A minibinder against a Klebsiella GGDEF domain

A glutamate projected from a helix at the edge of the site, placing a negative charge beside strands rich in nonpolar side chains. The site belonged to a GGDEF domain-containing protein from Klebsiella quasipneumoniae, and the binder was a 71-residue minibinder. All structures and binding effects described here were computed, and none was measured by experiment.

Target: MRWKKDRRLQFSLALFSGRRSHFKRINDKYGHFQGDLVIQYVAWVLQDQVRRDDIVARTGGEEFALLLPDVGQQQAQLIAERIRQAIITPGDVSSRVKLPESVTISIGLATTEEPKTVENELLNRADDALYQAKKAGRNCVVAWQKTSCTL

Starting binder: MSPARKALRLVIRLLEKNRKNPEARRLVKEVGREYASSPDEEESEERILRAYEELYRKYIGDEEEMKRILN

Backbone model:
Amino acid sequence: MRWKKDRRLQFSLALFSGRRSHFKRINDKYGHFQGDLVIQYVAWVLQDQVRRDDIVARTGGEEFALLLPDVGQQQAQLIAERIRQAIITPGDVSSRVKLPESVTISIGLATTEEPKTVENELLNRADDALYQAKKAGRNCVVAWQKTSCTL
Amino acid sequence: MSPARKALRLVIRLLEKNRKNPEARRLVKEVGREYASSPDEEESEERILRAYEELYRKYIGDEEEMKRILN
Repeated sequence: MRWKKDRRLQFSLALFSGRRSHFKRINDKYGHFQGDLVIQYVAWVLQDQVRRDDIVARTGGEEFALLLPDVGQQQAQLIAERIRQAIITPGDVSSRVKLPESVTISIGLATTEEPKTVENELLNRADDALYQAKKAGRNCVVAWQKTSCTL
Repeated sequence: MSPARKALRLVIRLLEKNRKNPEARRLVKEVGREYASSPDEEESEERILRAYEELYRKYIGDEEEMKRILN
């Protein structure tokens, strides 16, 4: 029986931007070593949290992308929030990396909608959501919303 | 645009155009899985893009559309 119609064909895109915590440092001489550890840490958390069919890519600096095949917006938000929590709580029993400072990530989500979303729109929507997450104070998940009313 | 973002655009189009094709969907996911386990950033990004370009040619075949997507 087909209760899974076109929703099984939905996919979500999450864009992640890592950030050291509010701790401001002048790290002209030491910062790139710490940056490498942050990148490795975020990559490890992503690898631990993603499913086999998910697509993970580093898009530059401390930015990552995650494409979630067959995942709608609600499930994508749950996945993204799980990842965000895992990033900020590294002290689990299996933690192997000791970071010199706290790390957070901001996440922008977009999901294909009906009528169909073209690929460029999905990327642009996820980018806009990520920008809104950073603007809202960072360390949060924002899912792109179709906002046609500006009351 | 980075090779990873170009690859993401191709994947989205591949899944959209082949939603009734289980083989195409399986191969798209297998490429993603293989490259997610290979963390060499620069080489991995270019190899994943080329792999998705090959799948695009095989399952969609519209070379002009692909060039547009990659721009």

The glutamate was the target's E119. The binder's first helix initially lay against it and the target's F11, T59, L123 and D127. Each trial made replacements in the reference, the best binder up to that point.

Trial 1 was V11A, at a first-helix valine that grazed the target's L67. The variant gave a predicted gain in affinity and became the reference. Alanine kept that light touch, but the pose shifted, bringing binder L8 against target A65 and binder Y35 against target A57. The smaller side chain may have let the helix settle differently.

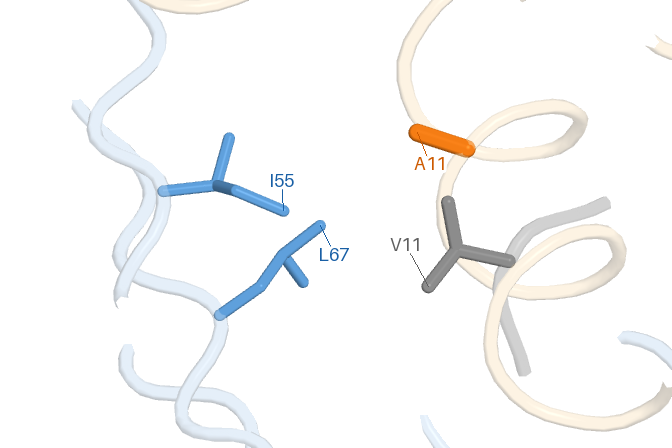
V11A near target I55 and L67, with the old side chain gray, the new one orange and target residues blue. Dashes in these pictures mark polar contacts in a single prediction; the description keeps to bonds found in a majority of the models.

Trial 2 made I48M in the third helix, where isoleucine had no lasting contact with the target. The replacement produced a gain in modelled binding and was kept. Methionine brushed the target's A57 and R58, while binder Y35 left A57. Such faint contacts did little to explain the gain.

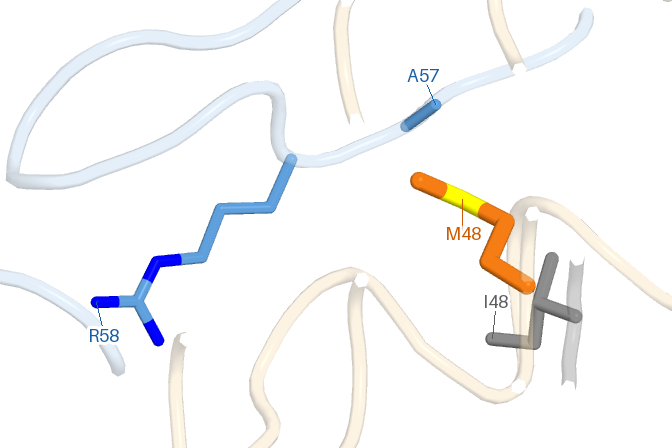
I48M near target A57 and R58.

Trial 3 was R13K, at a first-helix arginine resting on the target's E119. Predicted affinity was lowered, and the arginine stayed. Lysine formed a salt bridge with E119, so an added charge pair was no guarantee of improvement.

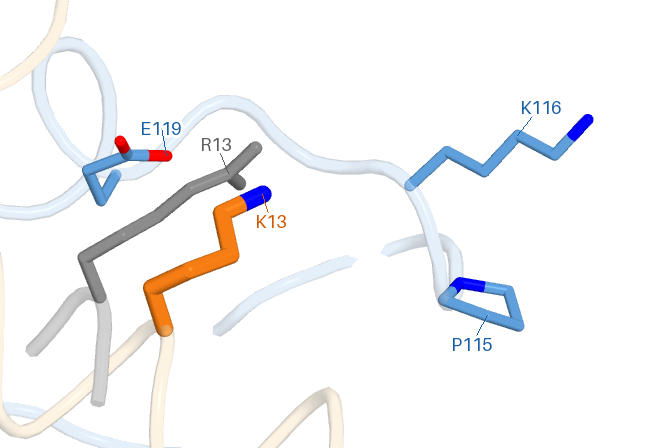
R13K near target P115, K116 and E119.

Trial 4 combined L8Y/R13A/R19K/E45D. The original residues touched, respectively, the target's A65, L67 and L123; E119; L9; and, faintly, T59 and G60. After these replacements the binder showed a large loss in predicted affinity. No reliable pose emerged. Tyrosine may have crowded the leucine's nonpolar site, but no replacement was isolated.

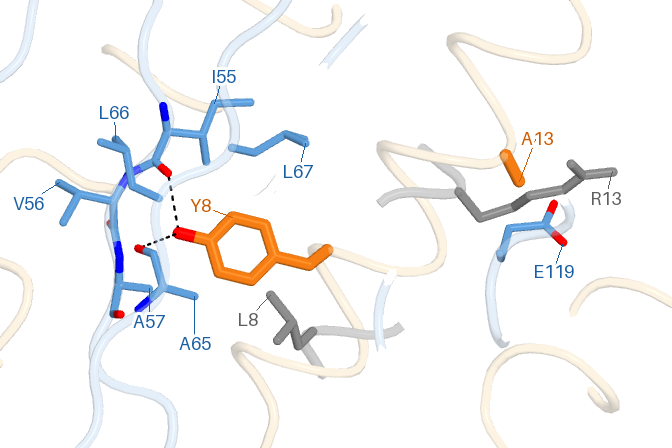
L8Y and R13A near target A57, A65, L67 and E119.

Trial 5 combined A4V/I12V/K29R/E41Y. Binder A4 lay on target T59 and I12 on F11; K29 hydrogen-bonded to the target's R52 backbone, and E41 to its G61 backbone. The variant gave a predicted loss. Valine at position 12 met L67 and E119 instead of F11, and tyrosine lacked the G61 bond. Either could have mattered, as could extra bulk at position 4.

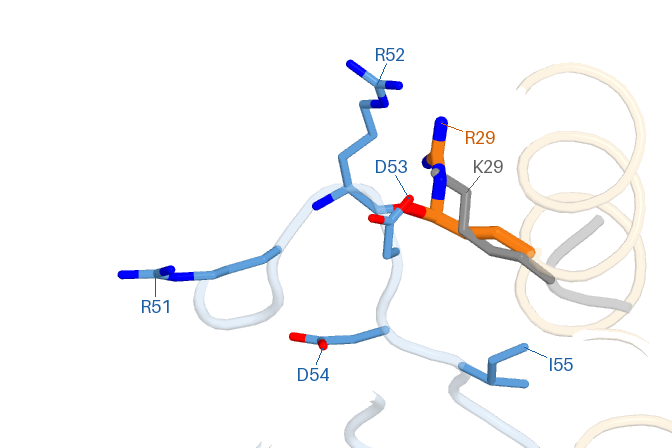
K29R near target R52, D53 and I55.

Trial 6 combined L8Q/E16P/R25K/K29E. Besides the L8 and K29 contacts already described, binder E16 touched target P115, and binder R25 paired with target D70. The set produced a large loss in modelled binding. The complex could not be placed with confidence. Plausible causes included a polar group on a nonpolar surface, proline in a helix and a charge reversal near acidic target residues.

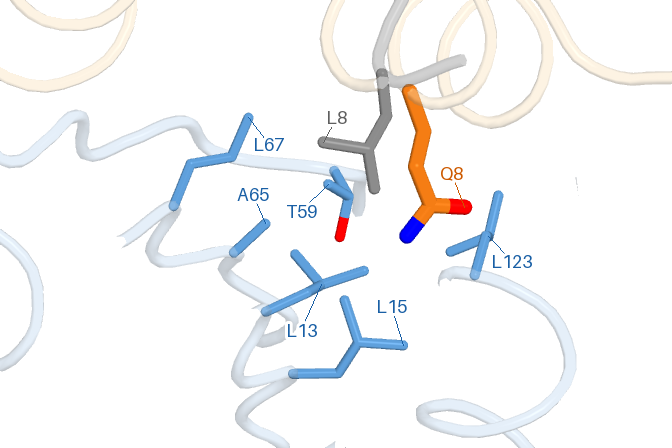
L8Q, laid onto the earlier design's pose, near target A65, L67 and L123.

Trial 7 made A4L alone, at the first-helix alanine lying on the target's T59. Predicted affinity was sharply lowered. No dependable pose remained, suggesting that the helix passed too close to the target to admit leucine.

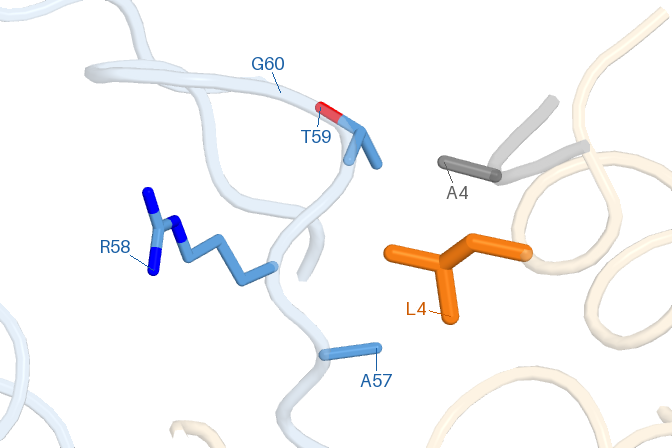
A4L near target A57, R58, T59 and G60.

Trial 8 was L8N, at the leucine contacting the target's A65, L67 and L123. The binder then showed a large predicted loss in affinity. Its position again became uncertain. As with the variants carrying tyrosine or glutamine here, the likely problem was a polar group where an aliphatic side chain fitted.

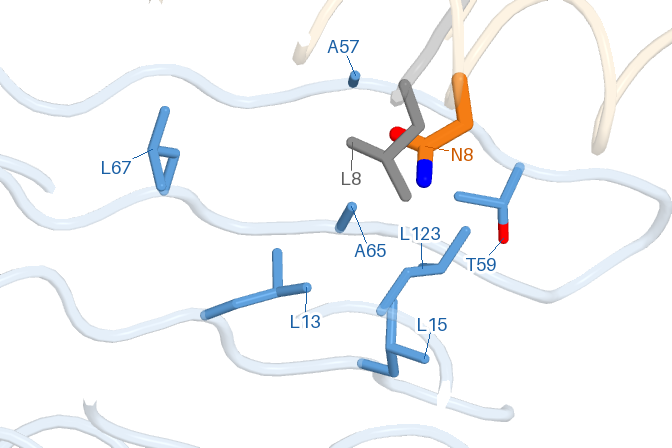
L8N near target L13, L15, A65, L67 and L123.

Trial 9 made I69R in the fourth helix, where isoleucine skimmed the target's E119 and N120. The variant gave predicted parity and was not adopted. Arginine paired with E119, but water competes for exposed charges, which may have cancelled the benefit.

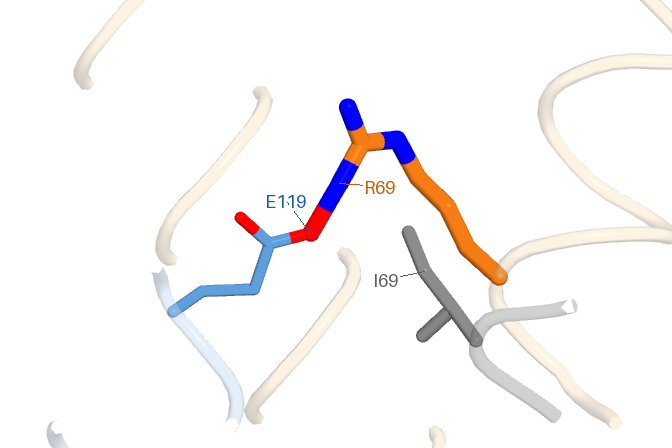
I69R near target E119.

Trial 10 was V28F, at a second-helix valine packed against the target's I55. It produced a large gain in modelled binding and entered the reference. Phenylalanine itself met I55 only lightly, but binder L8 gained target T59, and binder R9 and I12 gained E119. The ring may have acted indirectly, adjusting how the helices sat.

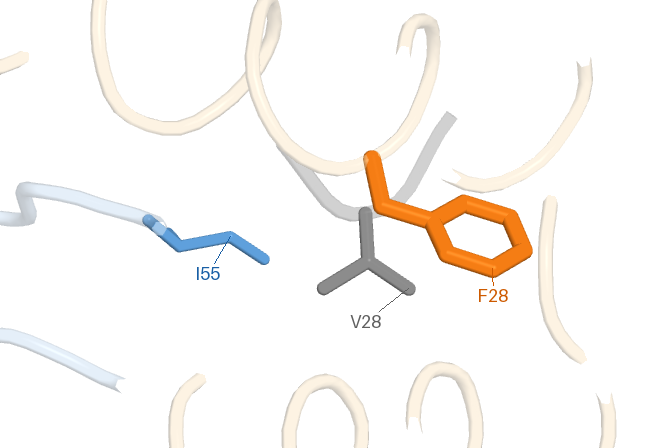
V28F near target I55.

Trial 11 made A4G, removing the methyl group that rested on the target's T59. Predicted affinity was lowered. Glycine scarcely reached R58 and T59, and although binder S2 and R5 found new polar partners, binder L8 lost target L123. Alanine apparently filled a narrow gap while supporting the helix better than glycine.

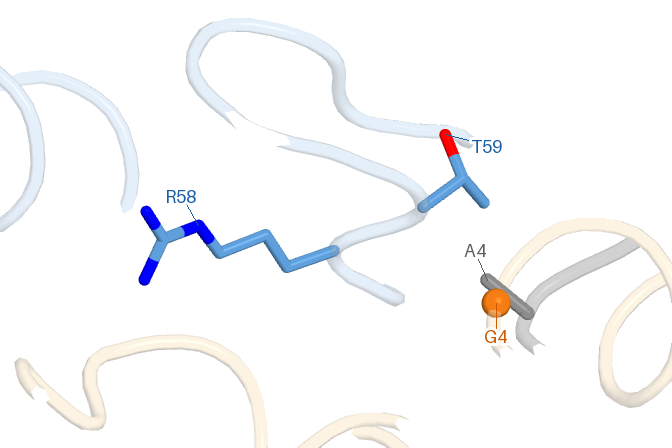
A4G near target R58 and T59.

Trial 12 was R33L, at a second-helix arginine lying against the target's Q47. The binder showed parity in predicted affinity, and the reference stood. Leucine added target V56, but binder E41 lost its salt bridge to target R58, perhaps an even exchange.

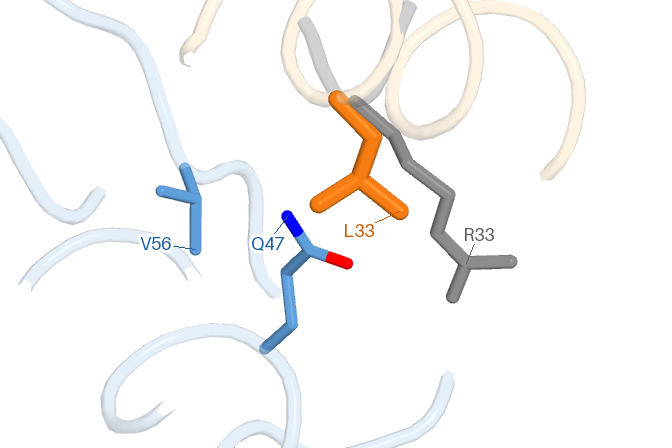
R33L near target Q47 and V56.

Trial 13 made R9K in the first helix, where arginine touched the target's E119, N120 and L123. The variant gave predicted parity and was set aside. Lysine retained E119 and L123, suggesting that either long, basic side chain served.

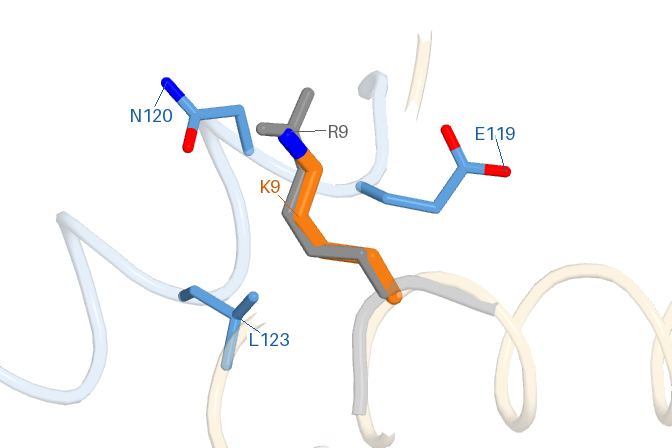
R9K near target E119, N120 and L123.

Trial 14 combined R19Y/R25M/R33L/E45A. Binder R19, in a loop, formed a salt bridge with target D70, and second-helix R25 with both D53 and D70; R33 touched Q47, and E45 grazed T59 and G60. The set produced a loss in modelled binding. Tyrosine lay on the target's L9 and F11 and methionine on D53, but those salt bridges were gone, a possible cause.

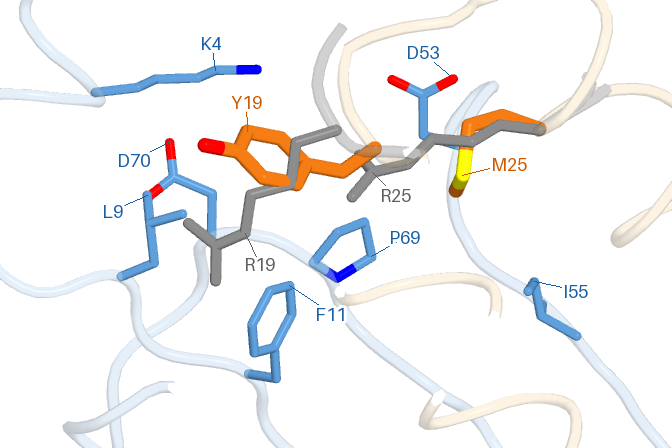
R25M and R19Y near target L9, F11, D53 and D70.

Trial 15 isolated R25M, replacing the arginine that paired with the target's D53 and D70 and lay on P69. Predicted affinity was greatly lowered. Methionine kept only P69, and binder R33 left target Q47. In this background, the charge pairs seemed to steady the second helix.

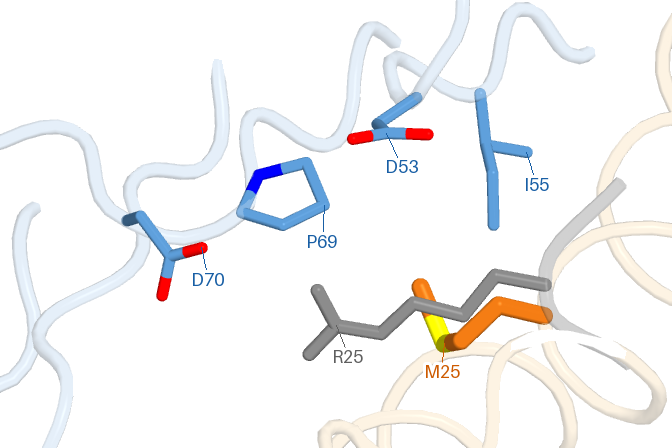
R25M near target D53, I55, P69 and D70.

Trial 16 combined R9K/R19M/R25M/A36L. The arginines had the contacts described above, while binder A36, in a loop, hovered over a target patch including A43, V56 and F64. The binder showed a gain in predicted affinity, and all four replacements were kept. Leucine packed against the target's A43, Q47, V56, A57, R58 and F64. Binder M19 covered target L9, F11 and P69, M25 moved onto I55, and K9 hydrogen-bonded to N120. The new nonpolar packing probably outweighed the lost salt bridges, though no single replacement could be credited.

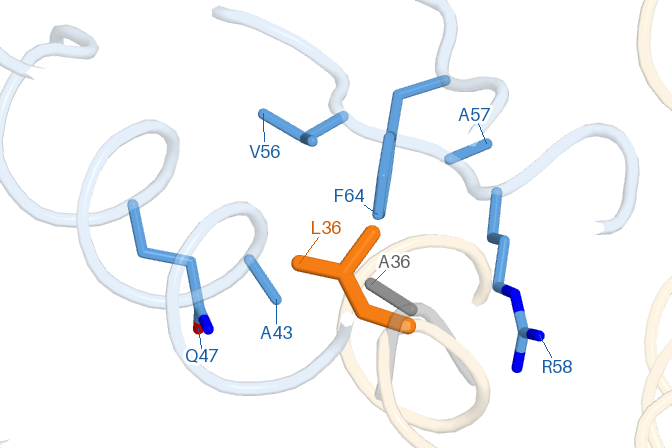
A36L near target A43, Q47, V56, A57, R58 and F64.

Trial 17 was M19Y, at the methionine spanning the target's L9, F11 and P69. The variant gave a predicted loss. Tyrosine missed P69, and binder L15 lost target L67. A rigid ring probably followed this surface less well than a flexible chain.

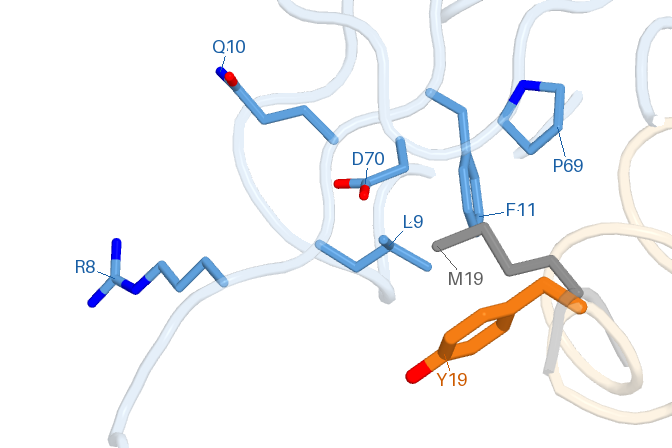
M19Y near target L9, F11 and P69.

Trial 18 made K29R alone, at the second-helix lysine bonded to the backbone of target R51 and R52. It produced no net change in modelled binding, and lysine stayed. Arginine gave up the R51 bond and paired with target D53, apparently a balanced trade.

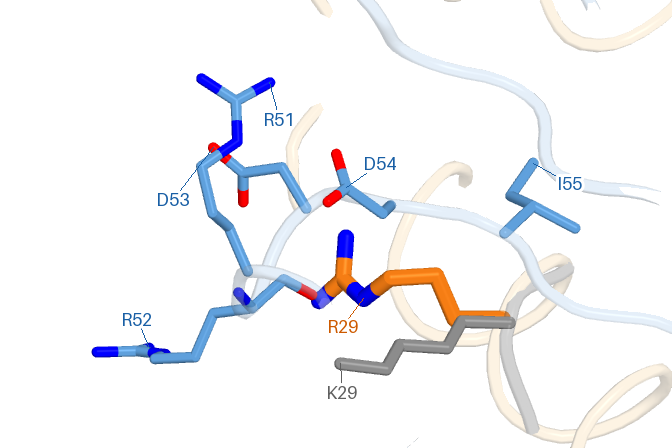
K29R near target R51, R52 and D53.

The best design overall came from trial 16 and carried R9K/V11A/R19M/R25M/V28F/A36L/I48M. Its interface was modelled with confidence, and its predicted binding was far better than that of the starting binder.

Final binder: MSPARKALKLAIRLLEKNMKNPEAMRLFKEVGREYLSSPDEEESEERMLRAYEELYRKYIGDEEEMKRILN

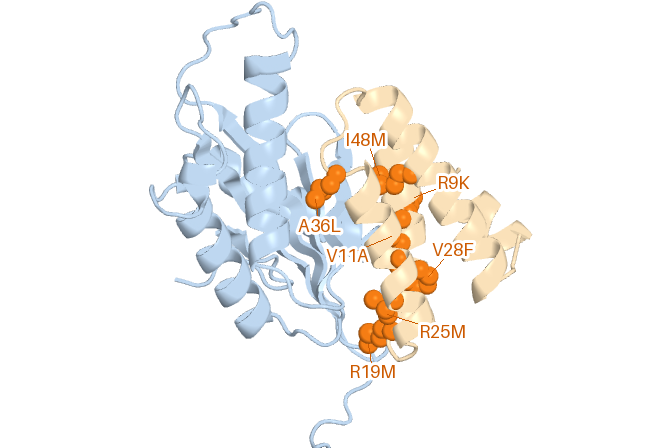
The final complex, with the target pale blue, the binder pale orange and side chains differing from the start as orange spheres.

The predictions favored a closely fitted first helix, with binder A4 against target T59, L8 on the nonpolar surface around target A65, and a small residue at position 11. Binder I12 and L15 covered the target's F11 and L67. Phenylalanine was strongly favored at binder position 28, near target I55, and methionine was preferred at 48. Flexible M19 and M25 succeeded in combination with L36, which filled the patch around target V56 and F64. Polar support came from binder R5 to target D127, K29 to the R52 backbone, and E41 to R58 and G61, with either lysine or arginine acceptable at positions 9 and 29.

The predictions disfavored leucine or glycine at binder position 4, polar side chains at 8, tyrosine at 19, and replacing R25 with methionine without compensating changes. New salt bridges to the target's conspicuous E119 brought no predicted gain in the single replacements that introduced a basic residue there; the gains came with changes in shape and nonpolar packing.